The target is an XRE family transcriptional regulator from Eubacteriales, and the sequence used here may represent one domain of the protein.

Target sequence: MKGGVNLYKKFESLLKERNVTAYQVSKNTGIATATLSEWKKGTYTPKADKLLKIAQYFEVPIEYFLEKRDEINE

The binder is a 120-residue nanobody (VHH). Both chains are numbered sequentially, without an antibody numbering scheme.

Starting nanobody: QVQLQESGGGLVQPGGSLRLSCTASESLLSFVTVGWYRQISGKERELVARIRILIGITDYSDSVKGRFTITRDNTKNTVYLQMNSLKRGDTAVYYCNAGWFVGLEKNDIWGQGTQVTVSS

Backbone model:
Amino acid sequence: MKGGVNLYKKFESLLKERNVTAYQVSKNTGIATATLSEWKKGTYTPKADKLLKIAQYFEVPIEYFLEKRDEINE
Amino acid sequence: QVQLQESGGGLVQPGGSLRLSCTASESLLSFVTVGWYRQISGKERELVARIRILIGITDYSDSVKGRFTITRDNTKNTVYLQMNSLKRGDTAVYYCNAGWFVGLEKNDIWGQGTQVTVSS
């Protein structure tokens, strides 16, 4: 079980929903394109400081990325 | 309690310049956005300019692009609106607004407003 893969899927959903590229996110947040690439590959998981920048770019609460994985019978 | 203090409004001739300041009672890094809205007499408040504090992205209304510039100084907890090439149609009360999240809920607060009057 890997929380990093689920987290990247949430990022990817925002890219699609808002019709923006990871490159545009990199330019507007200052997060290197290589960092986003390593995240996609699963060799890196962003920490809170980078997640805050990404959340601010999309204007969503950081809690969007922090949803619980196991909601039994919900 | 978060408070915003605007300053810099006043009377100016067409073609003139003013700089508005919005100083927050706490760190700007507590906010997602800080921006300027204006209320022209008889109309609803409208966006002028806003900035996403952490990442520095700015947004402007079409009516002010190229004439107004929003900037931030995180060390002074202050957001500025530099207004150049002012026109009579820019006459309005200008309000600072700051927005943030508490959990999943979006919150904001308004300043008291500062009058800008462009008249000869």

The site lies mainly along the target's helix from Asp49 to Tyr57 and the segment that follows it, beginning with a loop at Glu59, Val60 and Pro61. The target's Asn28 borders it on one side. All structures and effects on binding described here are computed by a structure prediction model, and none has been measured in the laboratory. Each mutant is made from, and compared with, the best design so far, termed the parent sequence.

The first mutant is Phe31→Leu/Thr33→Leu, in CDR1, where Phe31 only grazes the target's Gln56 and Thr33 grazes its Glu59. It ranks lower than the parent sequence and is set aside. Leu31 remains marginal, while Leu33 packs against Glu59. Crowding a carboxylate with a nonpolar group may be costly, but the two substitutions cannot be separated here.

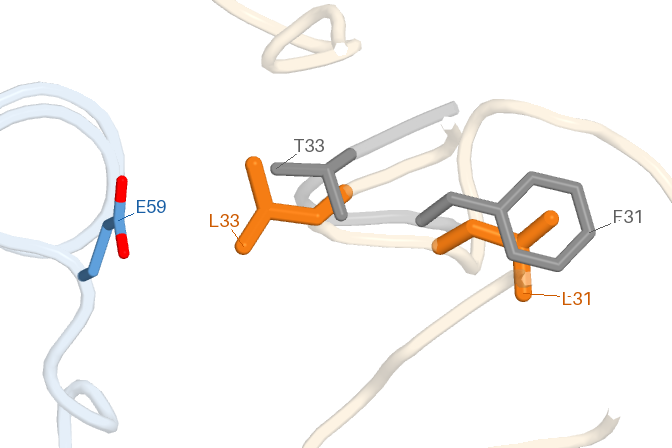
Phe31→Leu/Thr33→Leu near the target's Glu59, with old side chains in gray, new ones in orange and target residues in blue. The close-ups each come from a single predicted structure, whose polar contacts are dashed; only those that persist from model to model count as bonds in the text.

Val32→Phe enlarges a CDR1 residue that rests against the target's Gln56. The substitution is predicted to be deleterious. The ring reaches the target's Ala55 and Glu59 as well, and the binder's Arg52, Leu54 and Ile55 gain contacts with Gln56. However, the backbone of the binder's Ile53 loses its hydrogen bond to Gln56, suggesting that the added bulk disturbs how CDR2 holds this residue.

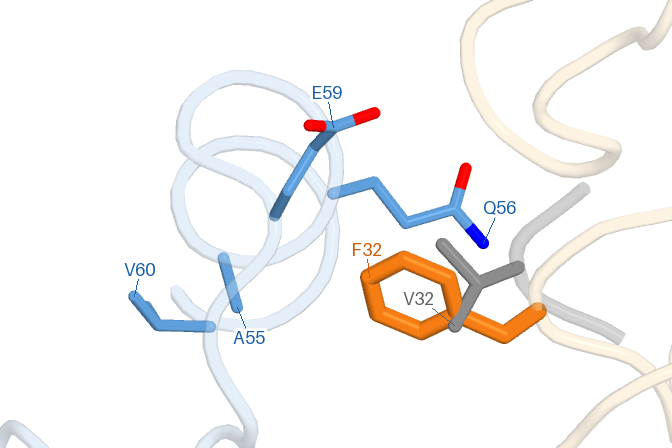
Val32→Phe with the target's Ala55, Gln56, Glu59 and Val60.

In CDR3, Phe101→Val replaces a ring lying across the target's Glu59, Val60 and Pro61. Predicted binding is sharply reduced, and the model cannot place the nanobody with confidence. Valine is probably too short to cover this loop, and it lacks the flat aromatic face that packs well against proline.

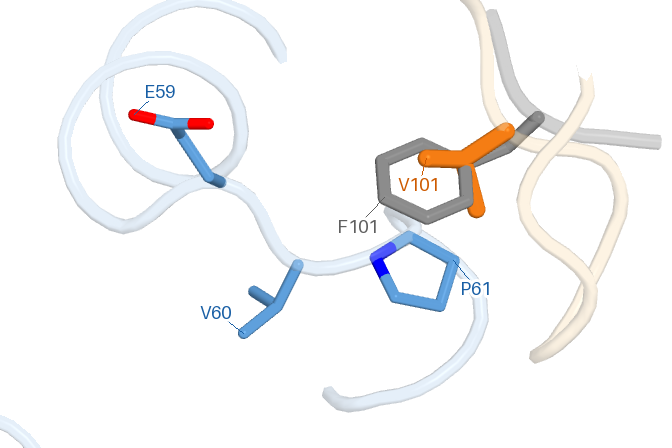
Phe101→Val, overlaid on the parent's pose, with the target's Glu59, Val60 and Pro61.

Arg52→Asn alters a CDR2 residue that packs against the target's Gln56 and Glu59, hydrogen-bonds to the backbone of its Tyr57 and forms a salt bridge with Glu59. This mutant ranks far lower, with no reliable binding mode. Asparagine can still donate hydrogen bonds, but it likely lacks the reach and charge needed to replace arginine.

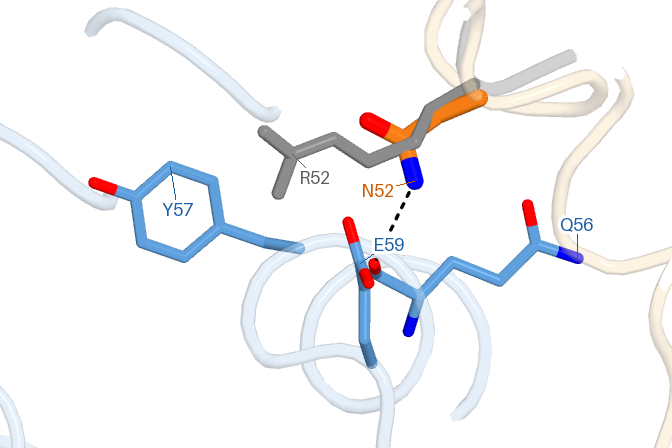
Arg52→Asn with the target's Gln56, Tyr57 and Glu59.

Ile55→Glu introduces a charge where CDR2 packs against the target's Lys53 and Tyr57 and makes a backbone hydrogen bond to its Gln56. The calculation strongly disfavors the change and leaves the complex uncertain. Although glutamate could in principle pair with Lys53, the position seems to need a nonpolar surface against the lysine's aliphatic stem and the tyrosine ring.

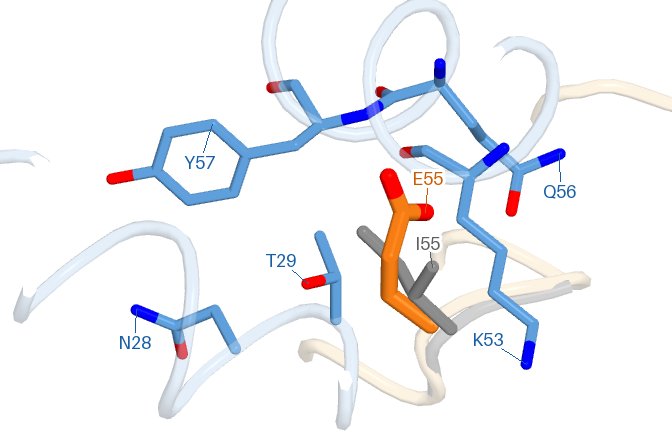
Ile55→Glu, overlaid on the parent's pose, with the target's Asn28, Thr29, Lys53, Gln56 and Tyr57.

Arg50→Pro changes the other CDR2 arginine that forms a salt bridge with the target's Glu59. The mutant underperforms by a wide margin in silico, and no dependable pose emerges. Proline removes the charge and may also distort the strand leading into CDR2, so the loss cannot be assigned to the salt bridge alone.

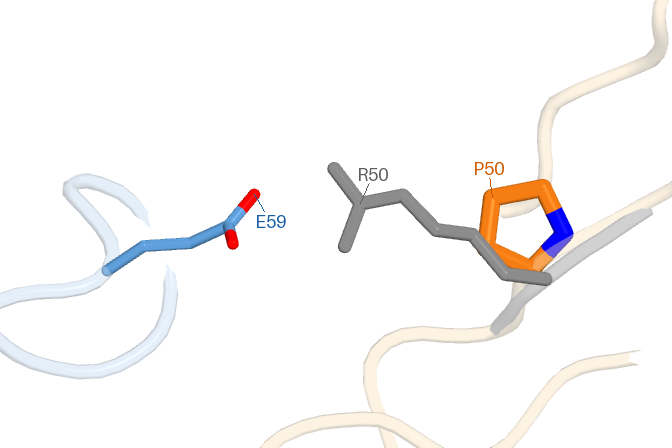
Arg50→Pro, overlaid on the parent's pose, with the target's Glu59.

Leu104→Trp enlarges a CDR3 side chain that contacts the target's Pro61 and Glu63. Predicted binding is improved, and this mutant becomes the parent sequence. Trp104 keeps both contacts, extends to the target's Tyr64 and hydrogen-bonds to its Glu67. The indole plausibly suits this patch because it combines a broad packing surface with an NH donor for a nearby carboxylate.

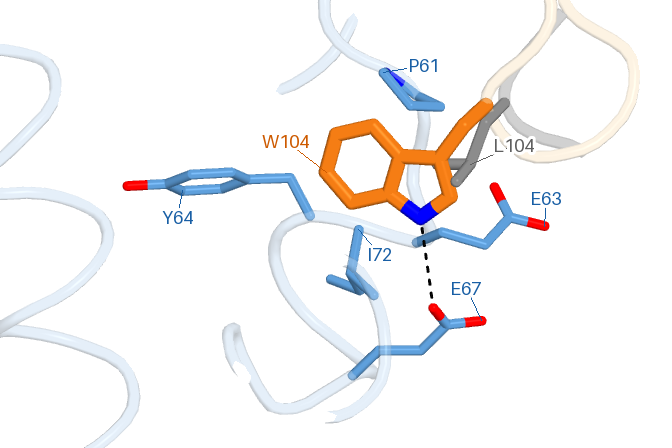
Leu104→Trp with the target's Pro61, Glu63, Tyr64, Glu67 and Ile72.

Leu54→Ser shortens a CDR2 residue that packs against the target's Leu52 and Lys53 while its backbone hydrogen-bonds to the target's Gln56. The change is predicted to be strongly deleterious, and the nanobody's placement becomes unreliable. Serine retains the same backbone groups, so the likely cause is lost hydrophobic packing against the helix.

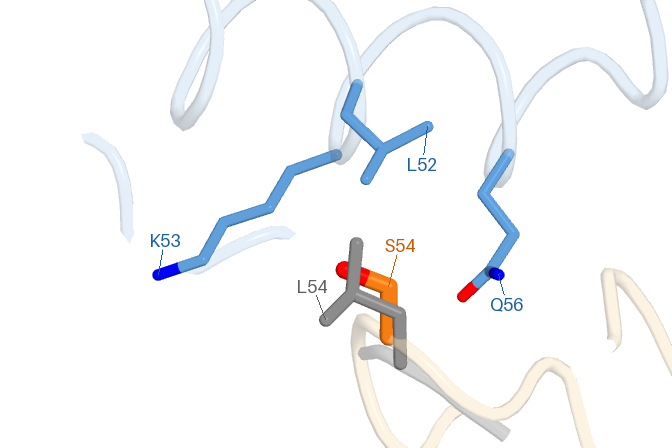
Leu54→Ser with the target's Leu52, Lys53 and Gln56.

Phe101→Trp returns to the CDR3 ring over the target's Glu59, Val60 and Pro61. This mutant outperforms the parent sequence in silico and replaces it. Trp101 packs against Val60 and Pro61 but not, in this model, Glu59, while the binder's Ile55 gains a contact with the target's Gln56. These shifts do not clearly explain the gain, although a broader ring may cover the loop better, consistent with the result for valine.

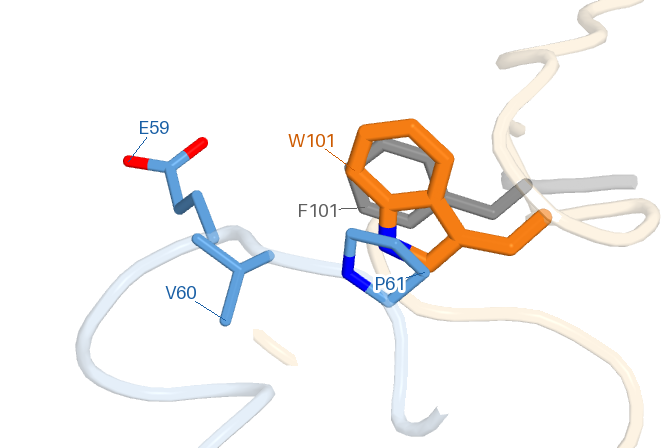
Phe101→Trp with the target's Glu59, Val60 and Pro61.

Arg52→Thr/Trp101→Ile alters both the CDR2 arginine engaging the target's Gln56, Tyr57 and Glu59 and the CDR3 ring on its Val60 and Pro61. The combination ranks far lower and yields no trustworthy complex. Either substitution could be responsible, since smaller side chains were already disfavored at each position separately.

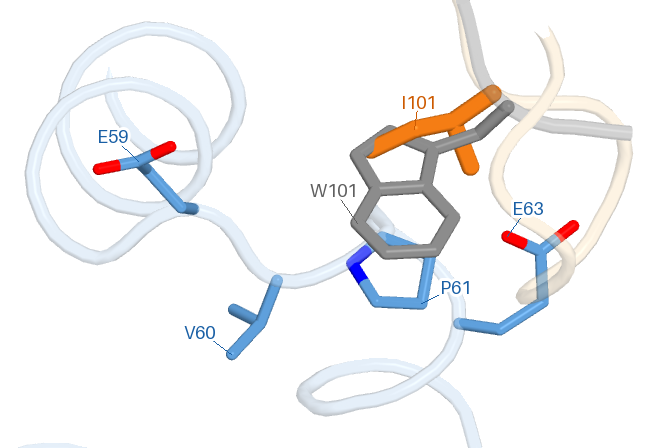
Trp101→Ile, overlaid on the parent's pose, with the target's Glu59, Val60, Pro61 and Glu63.

Leu54→Phe/Ile57→Phe places two rings in CDR2, where Leu54 meets the target's Leu52, Lys53 and Gln56, and Ile57 lies against its Asn28 and Tyr57. Predicted binding is greatly reduced, with no well-defined docking. Both positions remain hydrophobic, which points to size or shape as the problem, though the share of each is unknown.

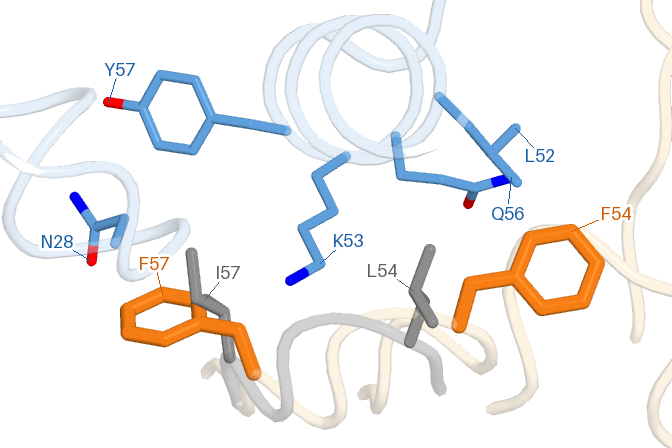
Leu54→Phe/Ile57→Phe with the target's Asn28, Leu52, Lys53, Gln56 and Tyr57.

Phe31→Leu/Ile57→Leu pairs a change at the CDR1 residue skimming the target's Gln56 with one at the CDR2 residue touching its Asn28 and Tyr57. The calculation favors this mutant, and both substitutions are carried forward. Each leucine keeps its predecessor's partners, so the contacts do not account for the gain. Leucine's different branching may fit better at position 57, but neither substitution is tested alone.

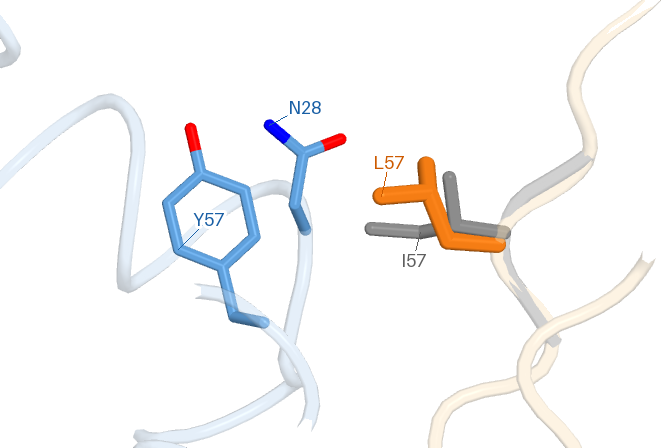
Ile57→Leu with the target's Asn28 and Tyr57.

Leu57→Asn puts a polar side chain of similar size against the target's Asn28 and Tyr57. It ranks far below the parent sequence. The binder's Asn57 keeps contact with Asn28 and gains a hydrogen bond to it, but no longer packs against the tyrosine. The binder's Arg52 also loses its hydrogen bond to that tyrosine's backbone. The new polar contact apparently cannot compensate for these losses.

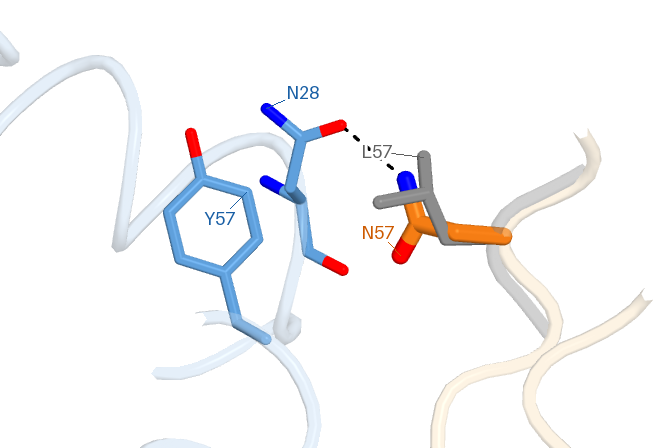
Leu57→Asn with the target's Asn28 and Tyr57.

Val32→Gln changes a CDR1 residue that, in the current parent sequence, both packs against the target's Gln56 and hydrogen-bonds to it through the backbone. The substitution is predicted to be neutral and is not retained. The backbone bond persists, while the packing and the salt bridge from the binder's Arg52 to the target's Glu59 disappear. Why these losses cost so little is unclear, although a flexible glutamine may be easier to accommodate than the phenylalanine tried earlier.

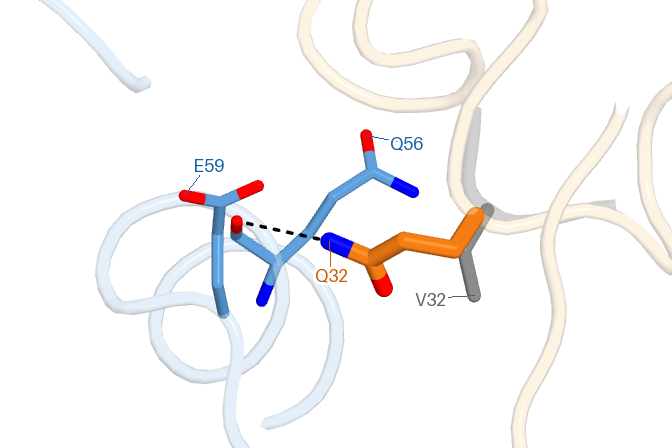
Val32→Gln with the target's Gln56 and Glu59.

Trp101→Leu/Trp104→Leu replaces both CDR3 indoles. In the parent sequence, Trp101 now covers the target's Glu59, Val60 and Pro61, and Trp104 packs against its Pro61, Glu63, Tyr64 and Glu67, hydrogen-bonding to the last. The mutant severely underperforms in silico, and its binding mode is unresolved. Because Leu104 was compatible with the starting complex, suspicion falls more on the loss of the ring at position 101, although both changes may contribute.

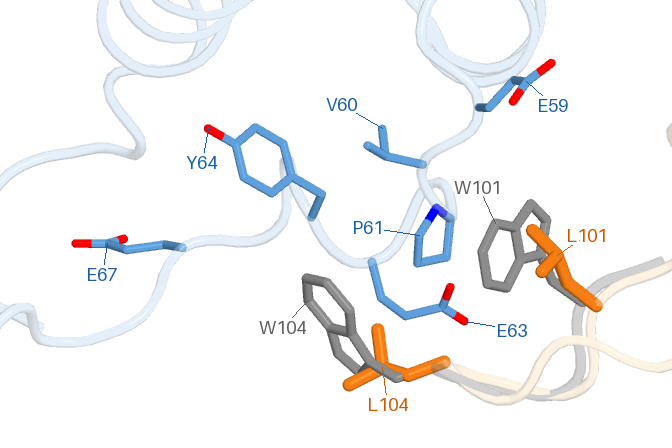
Trp101→Leu/Trp104→Leu with the target's Glu59, Val60, Pro61, Glu63, Tyr64 and Glu67.

Leu57→Phe introduces a ring at the CDR2 position contacting the target's Asn28 and Tyr57, this time with the binder's Leu54 intact. The mutant ranks lower, and the parent sequence is kept. Phe57 touches the same target residues, so any penalty probably lies in a poorer steric fit. The loss is milder than for Leu54→Phe/Ile57→Phe, hinting that Phe54 contributed there, although the parent sequences differ.

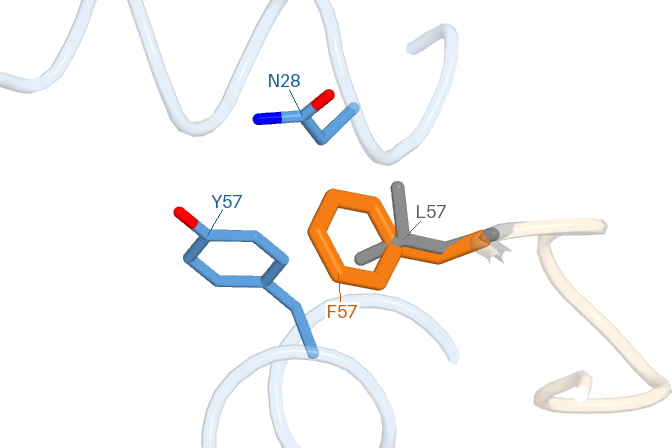
Leu57→Phe with the target's Asn28 and Tyr57.

The best design overall carries Phe31→Leu/Ile57→Leu/Phe101→Trp/Leu104→Trp. It ranks far higher than the starting nanobody, and its interface is predicted with confidence.

Final nanobody: QVQLQESGGGLVQPGGSLRLSCTASESLLSLVTVGWYRQISGKERELVARIRILIGLTDYSDSVKGRFTITRDNTKNTVYLQMNSLKRGDTAVYYCNAGWWVGWEKNDIWGQGTQVTVSS

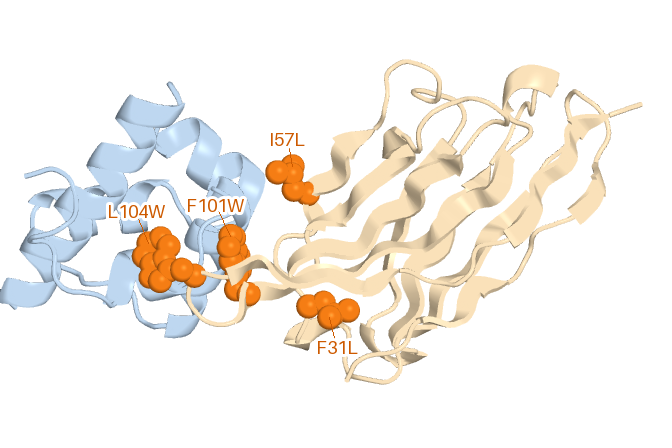
The final complex, with the target in pale blue, the nanobody in pale orange and side chains that differ from the start as orange spheres.

The predictions favor a binder that covers this site with nonpolar side chains of the right shape, supported by specific polar contacts. In CDR2, binder positions 54, 55 and 57 do best as leucine or isoleucine, together packing against the target's Asn28, Thr29, Leu52, Lys53 and Tyr57. The backbone of binder residues 32 and 53 to 55 holds the target's Gln56 through hydrogen bonds. Arginine is preferred at binder positions 50 and 52, facing the target's Glu59, which also pairs with the binder's Lys106 in the final model. In CDR3, large aromatic residues are favored around the target's Pro61, with Trp101 covering the loop and Trp104 reaching Tyr64 and Glu67.

The calculations argue against polar or charged side chains at binder positions 54, 55 and 57, phenylalanine at 32 or 57, a small aliphatic residue at 101, and replacement of either arginine. An added contact or hydrogen bond is not enough on its own, and is predicted to help when the existing CDR2 interactions are preserved.